# Substitutions in an antibody Fv modelled against 4-carboxymuconolactone decarboxylase

## The starting complex

The starting design was an antibody Fv positioned against 4-carboxymuconolactone decarboxylase from Pseudomonadota.

Target sequence: MDKQQYEIGLKMRKEVLGAEYVERSLASADDFNRDFQQMVTEYCWGGTWGRGVLAKQQRSILNLGMLAALNRMHEFELHFRGAIRNGLTLDELKEVLLQIAVYCGIPAGVEAFRTARKVVDEMKAQGGKP

Starting Fv: VH: DVQLQESGPSLVKPSQTLSLTCSVTGDSISIDRWSWIRKFPGNRLEYMGYVGGGGVTSYNPSLKSRISITRDTSKNQYYLDLNSVTTEDTATYYCANLQKGYWGQGTLVTVSA VL: DIVLTQSPATLSVTPGNSVSLSCRASQSVLYMLHWYQQKSHESPRLLIKAADELQSGIPSRFSGSGSGTDFTLSINSVETEDFGMYFCQQSLYSPLTFGGGTKLEIK

All structures and binding outcomes here were computed, and none was measured. Residues are numbered sequentially along each chain, without an antibody numbering scheme.

Light-chain CDR1 lay across target Ile84, Arg85, Val120, Met123 and Lys124. Light-chain CDR2 met target Arg85 and the C-terminal Lys129, while light-chain CDR3 rested on target Leu90. Heavy-chain CDR1 reached target Gly52, Lys56, Gln57 and Glu92. Each design was built on, and compared with, the best design up to that point, termed the reference.

## Loops around the site

The first design carried light-chain Asp52Asn + Ser91Asn. Asp52 had formed a salt bridge with target Lys129, and Ser91 had grazed target Thr89. Under these substitutions, predicted binding was essentially unaffected. Asn52 only brushed Lys129, and Asn91 brushed target Gly87 and Thr89. Heavy-chain Tyr50 gained a hydrogen bond to target Glu92, and light-chain Tyr31 reached target Gly128. The salt bridge was apparently either dispensable or offset by these gains. The starting design remained the reference.

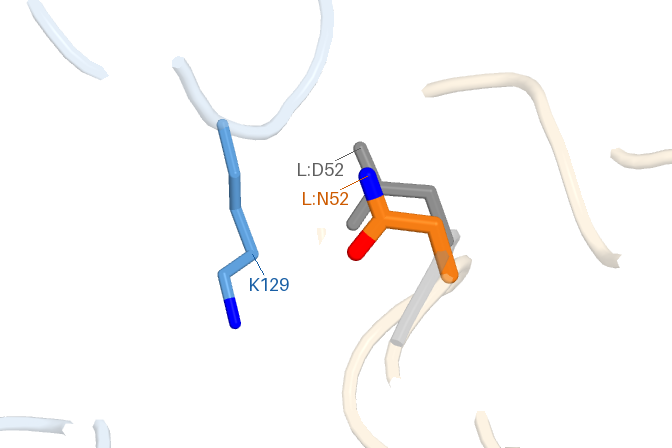
Light-chain Asp52Asn beside target Lys129, with the old side chain gray, the new one orange and target residues blue. The close-ups each come from a single predicted structure, whose polar contacts are dashed; the discussion ignores those that don't recur across predictions.

Heavy-chain Ile31His replaced a residue that lay against target Met12 and Gly52 and shared a backbone hydrogen bond with target Lys56. The mutant was predicted to bind about as well as the reference. His31 kept only the Gly52 contact, suggesting that the others contributed little. It was not retained.

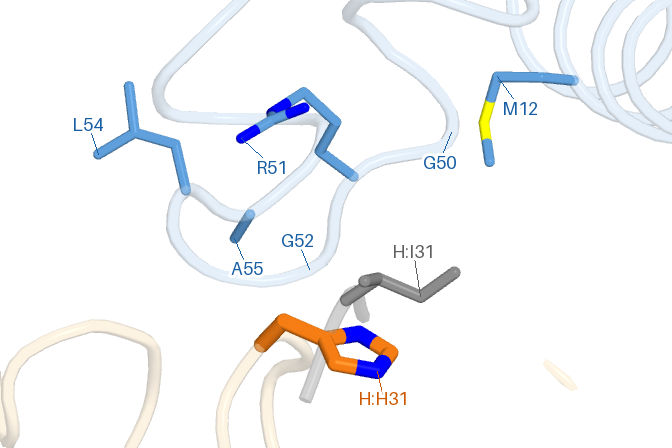
Heavy-chain Ile31His among target Met12, Gly52 and neighboring residues.

Light-chain Ser94Arg lengthened a side chain that had only skimmed target Thr89. Predicted binding held. Arg94 settled against Thr89 but formed no salt bridge, and heavy-chain Ser30 left target Gly52. The added charge seemingly brought no net benefit, and the reference stood.

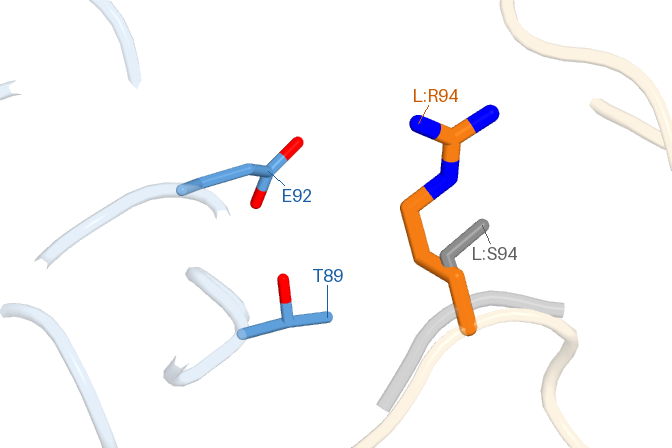
Light-chain Ser94Arg near target Thr89 and Glu92.

## Light-chain loops on the target helices

The next design combined light-chain Leu30Asp + Leu92Val. Leu30 had sat against target Val120, Met123 and Lys124, while Leu92 had contacted target Leu90 and hydrogen-bonded to it, backbone to backbone. Under this pair, computed affinity moved sharply downward. No reliable binding arrangement emerged, so new contacts could not be assigned. A carboxylate on a largely nonpolar patch would be costly to desolvate, but the shorter valine may also have been responsible. The pair was discarded.

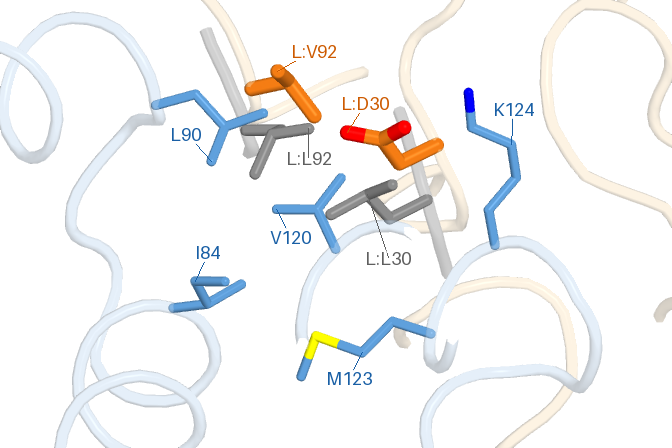
Light-chain Leu30Asp + Leu92Val with target Ile84, Leu90, Val120, Met123 and Lys124.

In light-chain Tyr31Arg + Ser91Gly, the outgoing tyrosine had leaned on target Met123 and Lys129, and the serine had grazed target Thr89. The variant showed poorer predicted binding and was dropped. Arg31 made only glancing contact with target Met123, Gln126 and Gly127, and Gly91 still grazed Thr89. Light-chain Ala50 and Asp52 lost their bonds to Lys129, and light-chain Leu30 left Met123. Trading an aromatic ring for a positive charge may have displaced the lysine, although the glycine's effect was not separated.

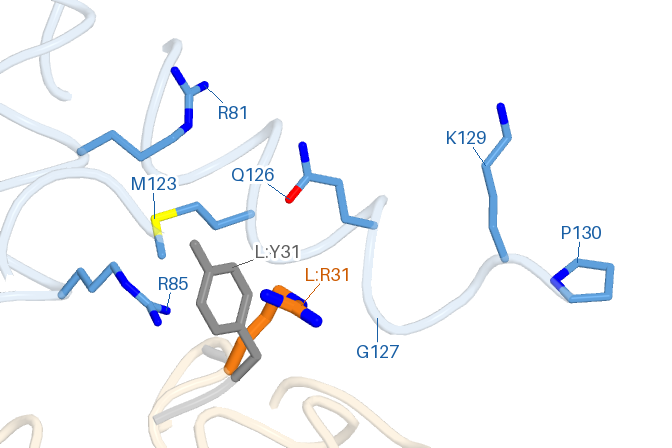
Light-chain Tyr31Arg with target Arg85, Met123, Gln126, Gly127 and Lys129.

Light-chain Leu30Phe changed only the leucine lying on target Val120, Met123 and Lys124. Assessed against the target, it gave a predicted gain in affinity and became the reference. Phe30 preserved those contacts and extended to target Ile84 and Leu90. The larger ring probably filled the hydrophobic space between the helices more completely. The gain came despite heavy-chain Ser30, Ile31 and Gln99 losing interactions with target Gly52, Lys56 and Asn86, respectively.

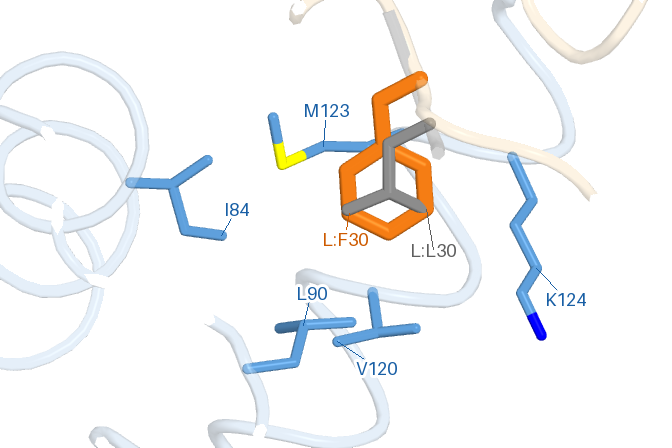
Light-chain Leu30Phe among target Ile84, Leu90, Val120, Met123 and Lys124.

Light-chain Tyr93Met removed a ring that had rested on target Leu90. Under this substitution, modelled binding was worse, and the tyrosine was kept. Met93 touched both Leu90 and target Asp91. Heavy-chain Ile31 and Asp32 gained hydrogen bonds to target Lys56 and Gln57, while heavy-chain Lys100 approached the like-charged Lys56. That repulsion, or a preference for a rigid ring over Leu90, may have mattered, but the contacts offered no clear explanation.

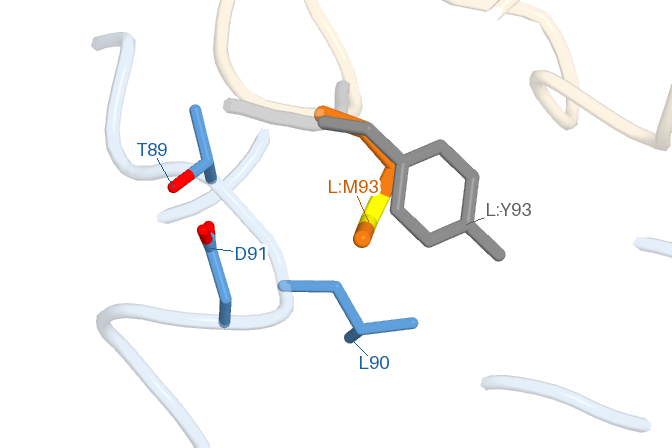
Light-chain Tyr93Met beside target Thr89, Leu90 and Asp91.

Light-chain Phe30Trp + Ala50Tyr enlarged both the ring in the hydrophobic patch and an alanine whose backbone hydrogen-bonded to target Lys129. The mutant was expected to bind far less tightly than the reference. Trp30 touched the same residues as Phe30, whereas Tyr50 lay against target Arg85 and bonded to its backbone in place of Lys129. Light-chain Met32 lost Arg85, and light-chain Glu53 lost its salt bridge to Lys129. Crowding by the tyrosine was a plausible cause, though tryptophan could have contributed. New heavy-chain contacts with target Gly52, Gln57 and Gln58 did not compensate, and neither substitution was kept.

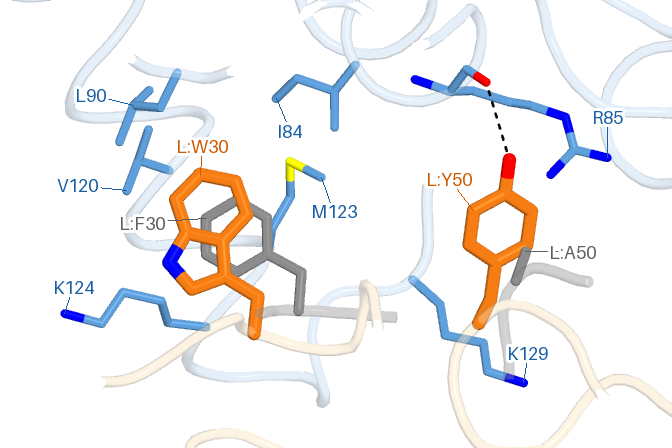
Light-chain Phe30Trp + Ala50Tyr with target Ile84, Arg85, Leu90, Met123 and Lys129.

## The heavy chain near target Gln57

Heavy-chain Arg33Lys + light-chain Gln55Glu followed. Arg33 had touched target Gln57 and formed a salt bridge with target Glu92, while Gln55 had no persistent target contact. Predicted binding improved, and both substitutions entered the reference. Lys33 kept the salt bridge and hydrogen-bonded to Gln57, Glu55 stayed clear of the target, and heavy-chain Ile31 left target Gly52. Lysine may have fitted better between its polar partners, or the glutamate may have complemented this lysine- and arginine-rich surface from a distance.

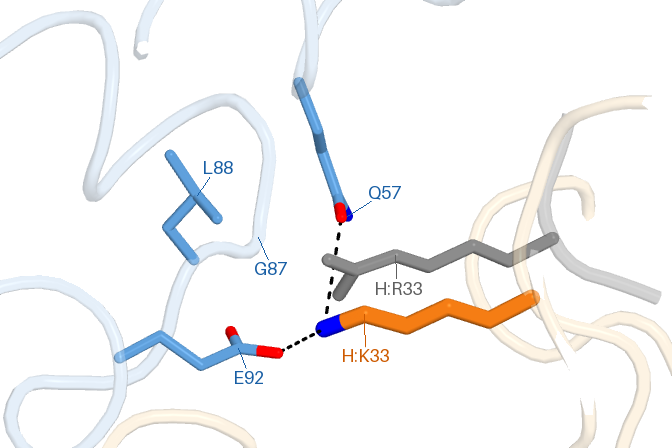
Heavy-chain Arg33Lys with target Gln57, Gly87, Leu88 and Glu92.

The next design joined heavy-chain Gly53Ser + Gln99Leu with light-chain Ser91Gln. In the reference, Gly53 made no lasting contact, Gln99 hydrogen-bonded to target Gln57 and the backbone of target Asn86, and Ser91 skimmed target Gly87 and Thr89. Under these substitutions, computed affinity moved upward, and all were carried forward. Leu99 lay against Gln57, Ser53 brushed target Gln58, and Gln91 remained in light contact with the same neighbors. Nonpolar contact may have been worth more than the lost hydrogen bonds, although no substitution was isolated.

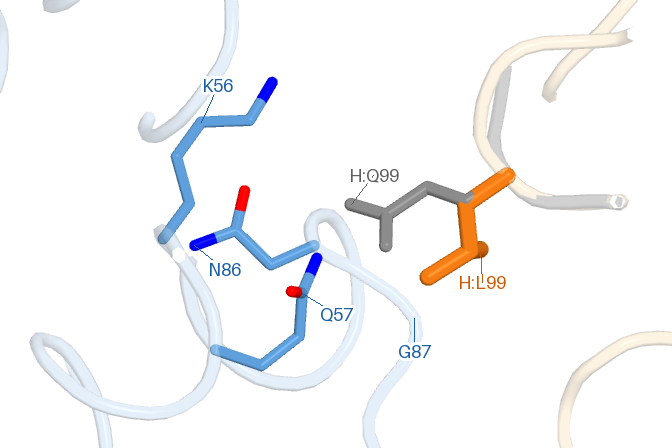
Heavy-chain Gln99Leu with target Lys56, Gln57, Asn86 and Gly87.

## The target's C-terminal loop and its surroundings

Light-chain Glu53Gln + Ser94Arg altered a glutamate that formed salt bridges with target Arg85 and Lys129, and a serine that now touched target Asp91 and bonded to it through its backbone. The variant showed much poorer predicted binding, so the reference was unchanged. Gln53 merely grazed Arg85, and light-chain Ala50 lost its bond to Lys129, though light-chain Tyr31 gained contact with Arg85. Arg94 kept the Asp91 bond and touched target Thr89. Because Ser94Arg alone had been neutral, albeit in an earlier background, the lost negative charge was the likelier cause.

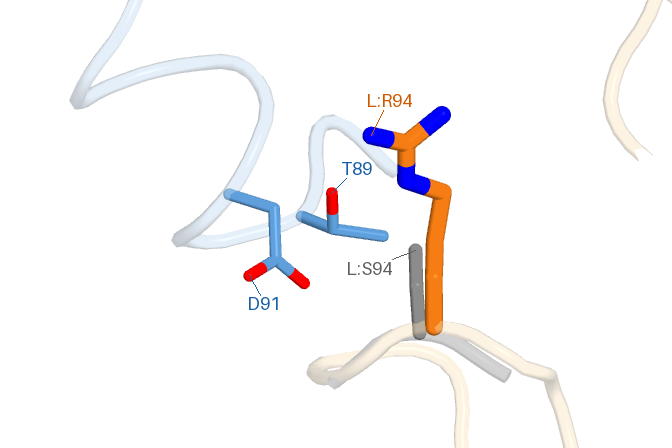
Light-chain Ser94Arg beside target Thr89 and Asp91.

Heavy-chain Leu99Asp + light-chain Tyr31Asn replaced the leucine on target Gln57 and the tyrosine on target Met123 and Lys129. This variant gave a large predicted loss in affinity and was set aside. Asp99 hydrogen-bonded to Gln57, but Asn31 held no stable contact, and light-chain Ala50 and Glu53 lost their bonds to Lys129. As with Tyr31Arg, removing the ring appeared to loosen the lysine, although the aspartate may have added its own penalty.

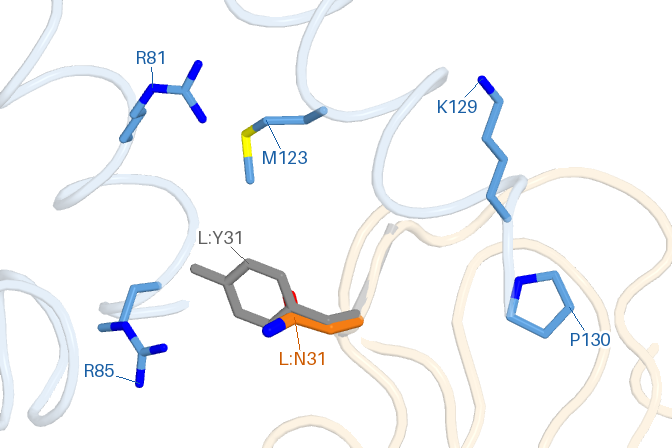
Light-chain Tyr31Asn with target Arg81, Arg85, Met123, Lys129 and Pro130.

Light-chain Phe30Ile + Asp52Lys + Glu53Asp changed the ring between the helices and both acidic partners of target Lys129, of which Glu53 also engaged target Arg85. Under this combination, predicted binding was worse. Ile30 touched target Met123, Lys124 and Gly128 but missed Ile84, Leu90 and Val120. Lys52 paired with target Glu20, Asp53 reached only Arg85, and light-chain Ala50 let go of Lys129. Shallower hydrophobic contact and release of the lysine probably outweighed the new salt bridge and added contacts from light-chain Ser28 and Tyr31. The reference stood.

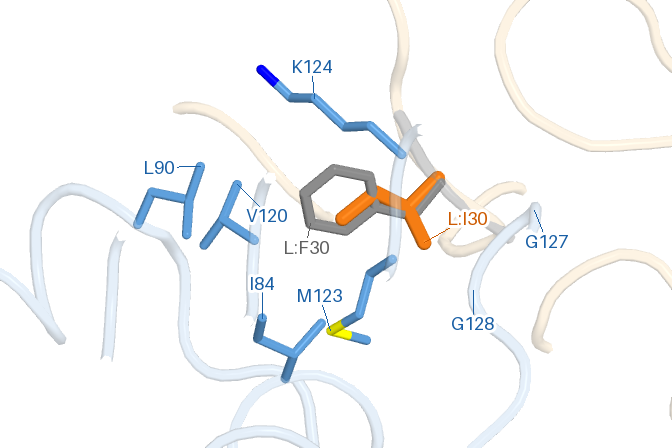
Light-chain Phe30Ile with target Ile84, Leu90, Val120, Met123, Lys124 and Gly128.

In light-chain Phe30Trp + Met32Ile + Leu92Phe, the original residues had covered, respectively, the hydrophobic patch, target Ile84 and Arg85, and target Leu90. The mutant was predicted to bind far less tightly than the reference and was not adopted. Trp30 shifted toward target Arg81 and Pro130, leaving Leu90, Val120 and Lys124. Phe92 contacted Ile84, Leu90 and target Met123 but lacked the backbone hydrogen bond, and Ile32 lost Arg85. Light-chain Tyr31 and Ser94 also lost their Met123 contact and target Asp91 bond, respectively. The two enlarged side chains may have competed for the same space.

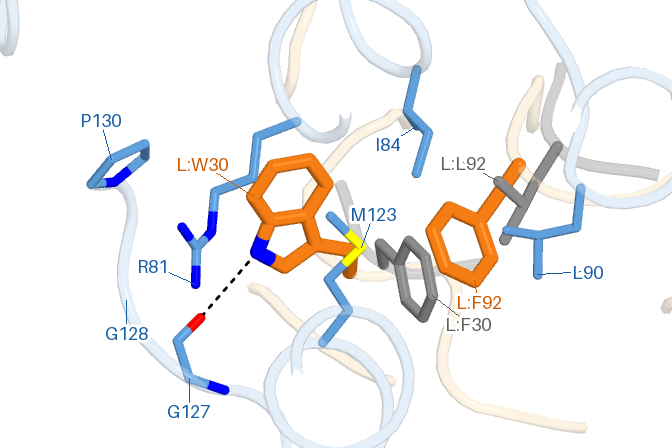
Light-chain Phe30Trp + Leu92Phe with target Arg81, Ile84, Leu90, Met123 and Pro130.

## The interface as a whole

The best design carried heavy-chain Arg33Lys + Gly53Ser + Gln99Leu and light-chain Leu30Phe + Gln55Glu + Ser91Gln. Its interface was modelled with confidence, and its predicted binding was far better than that of the starting design.

Final Fv: VH: DVQLQESGPSLVKPSQTLSLTCSVTGDSISIDKWSWIRKFPGNRLEYMGYVGSGGVTSYNPSLKSRISITRDTSKNQYYLDLNSVTTEDTATYYCANLLKGYWGQGTLVTVSA VL: DIVLTQSPATLSVTPGNSVSLSCRASQSVFYMLHWYQQKSHESPRLLIKAADELESGIPSRFSGSGSGTDFTLSINSVETEDFGMYFCQQQLYSPLTFGGGTKLEIK

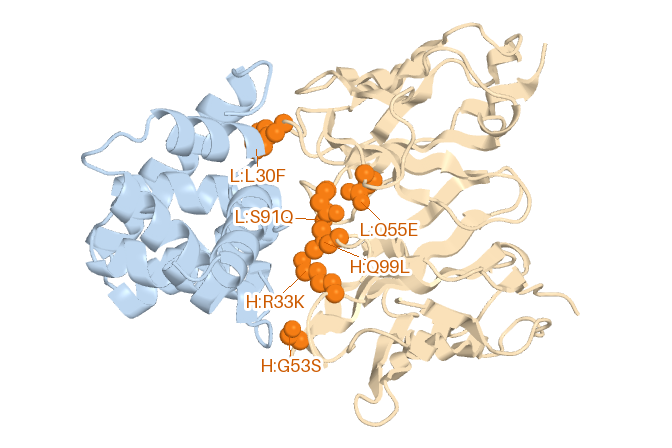
The final complex, with the target pale blue, the binder pale orange and side chains that differ from the start as orange spheres.

The predictions favored phenylalanine at light-chain position 30, spanning target Ile84, Leu90, Val120, Met123 and Lys124. This was the only gain traced to a single substitution. Around it, they favored light-chain Met32 on target Ile84 and Arg85, and light-chain Leu92 and Tyr93 on target Leu90.

At target Lys129, the preferred arrangement combined the ring of light-chain Tyr31, a small residue at light-chain position 50, and light-chain Glu53, whose long acidic side chain also reached target Arg85. Light-chain Asp52 seemed less essential. On the heavy chain, the predictions favored Lys33 opposite target Glu92 and nonpolar Leu99 against target Gln57, though each arrived with other substitutions.

The models argued against aspartate, isoleucine or tryptophan at light-chain position 30, crowding its neighbors, and removing the ring, small side chain or glutamate around Lys129, although these changes were tested only in combinations. Extra contacts elsewhere did not restore predicted binding when these central ones were disturbed.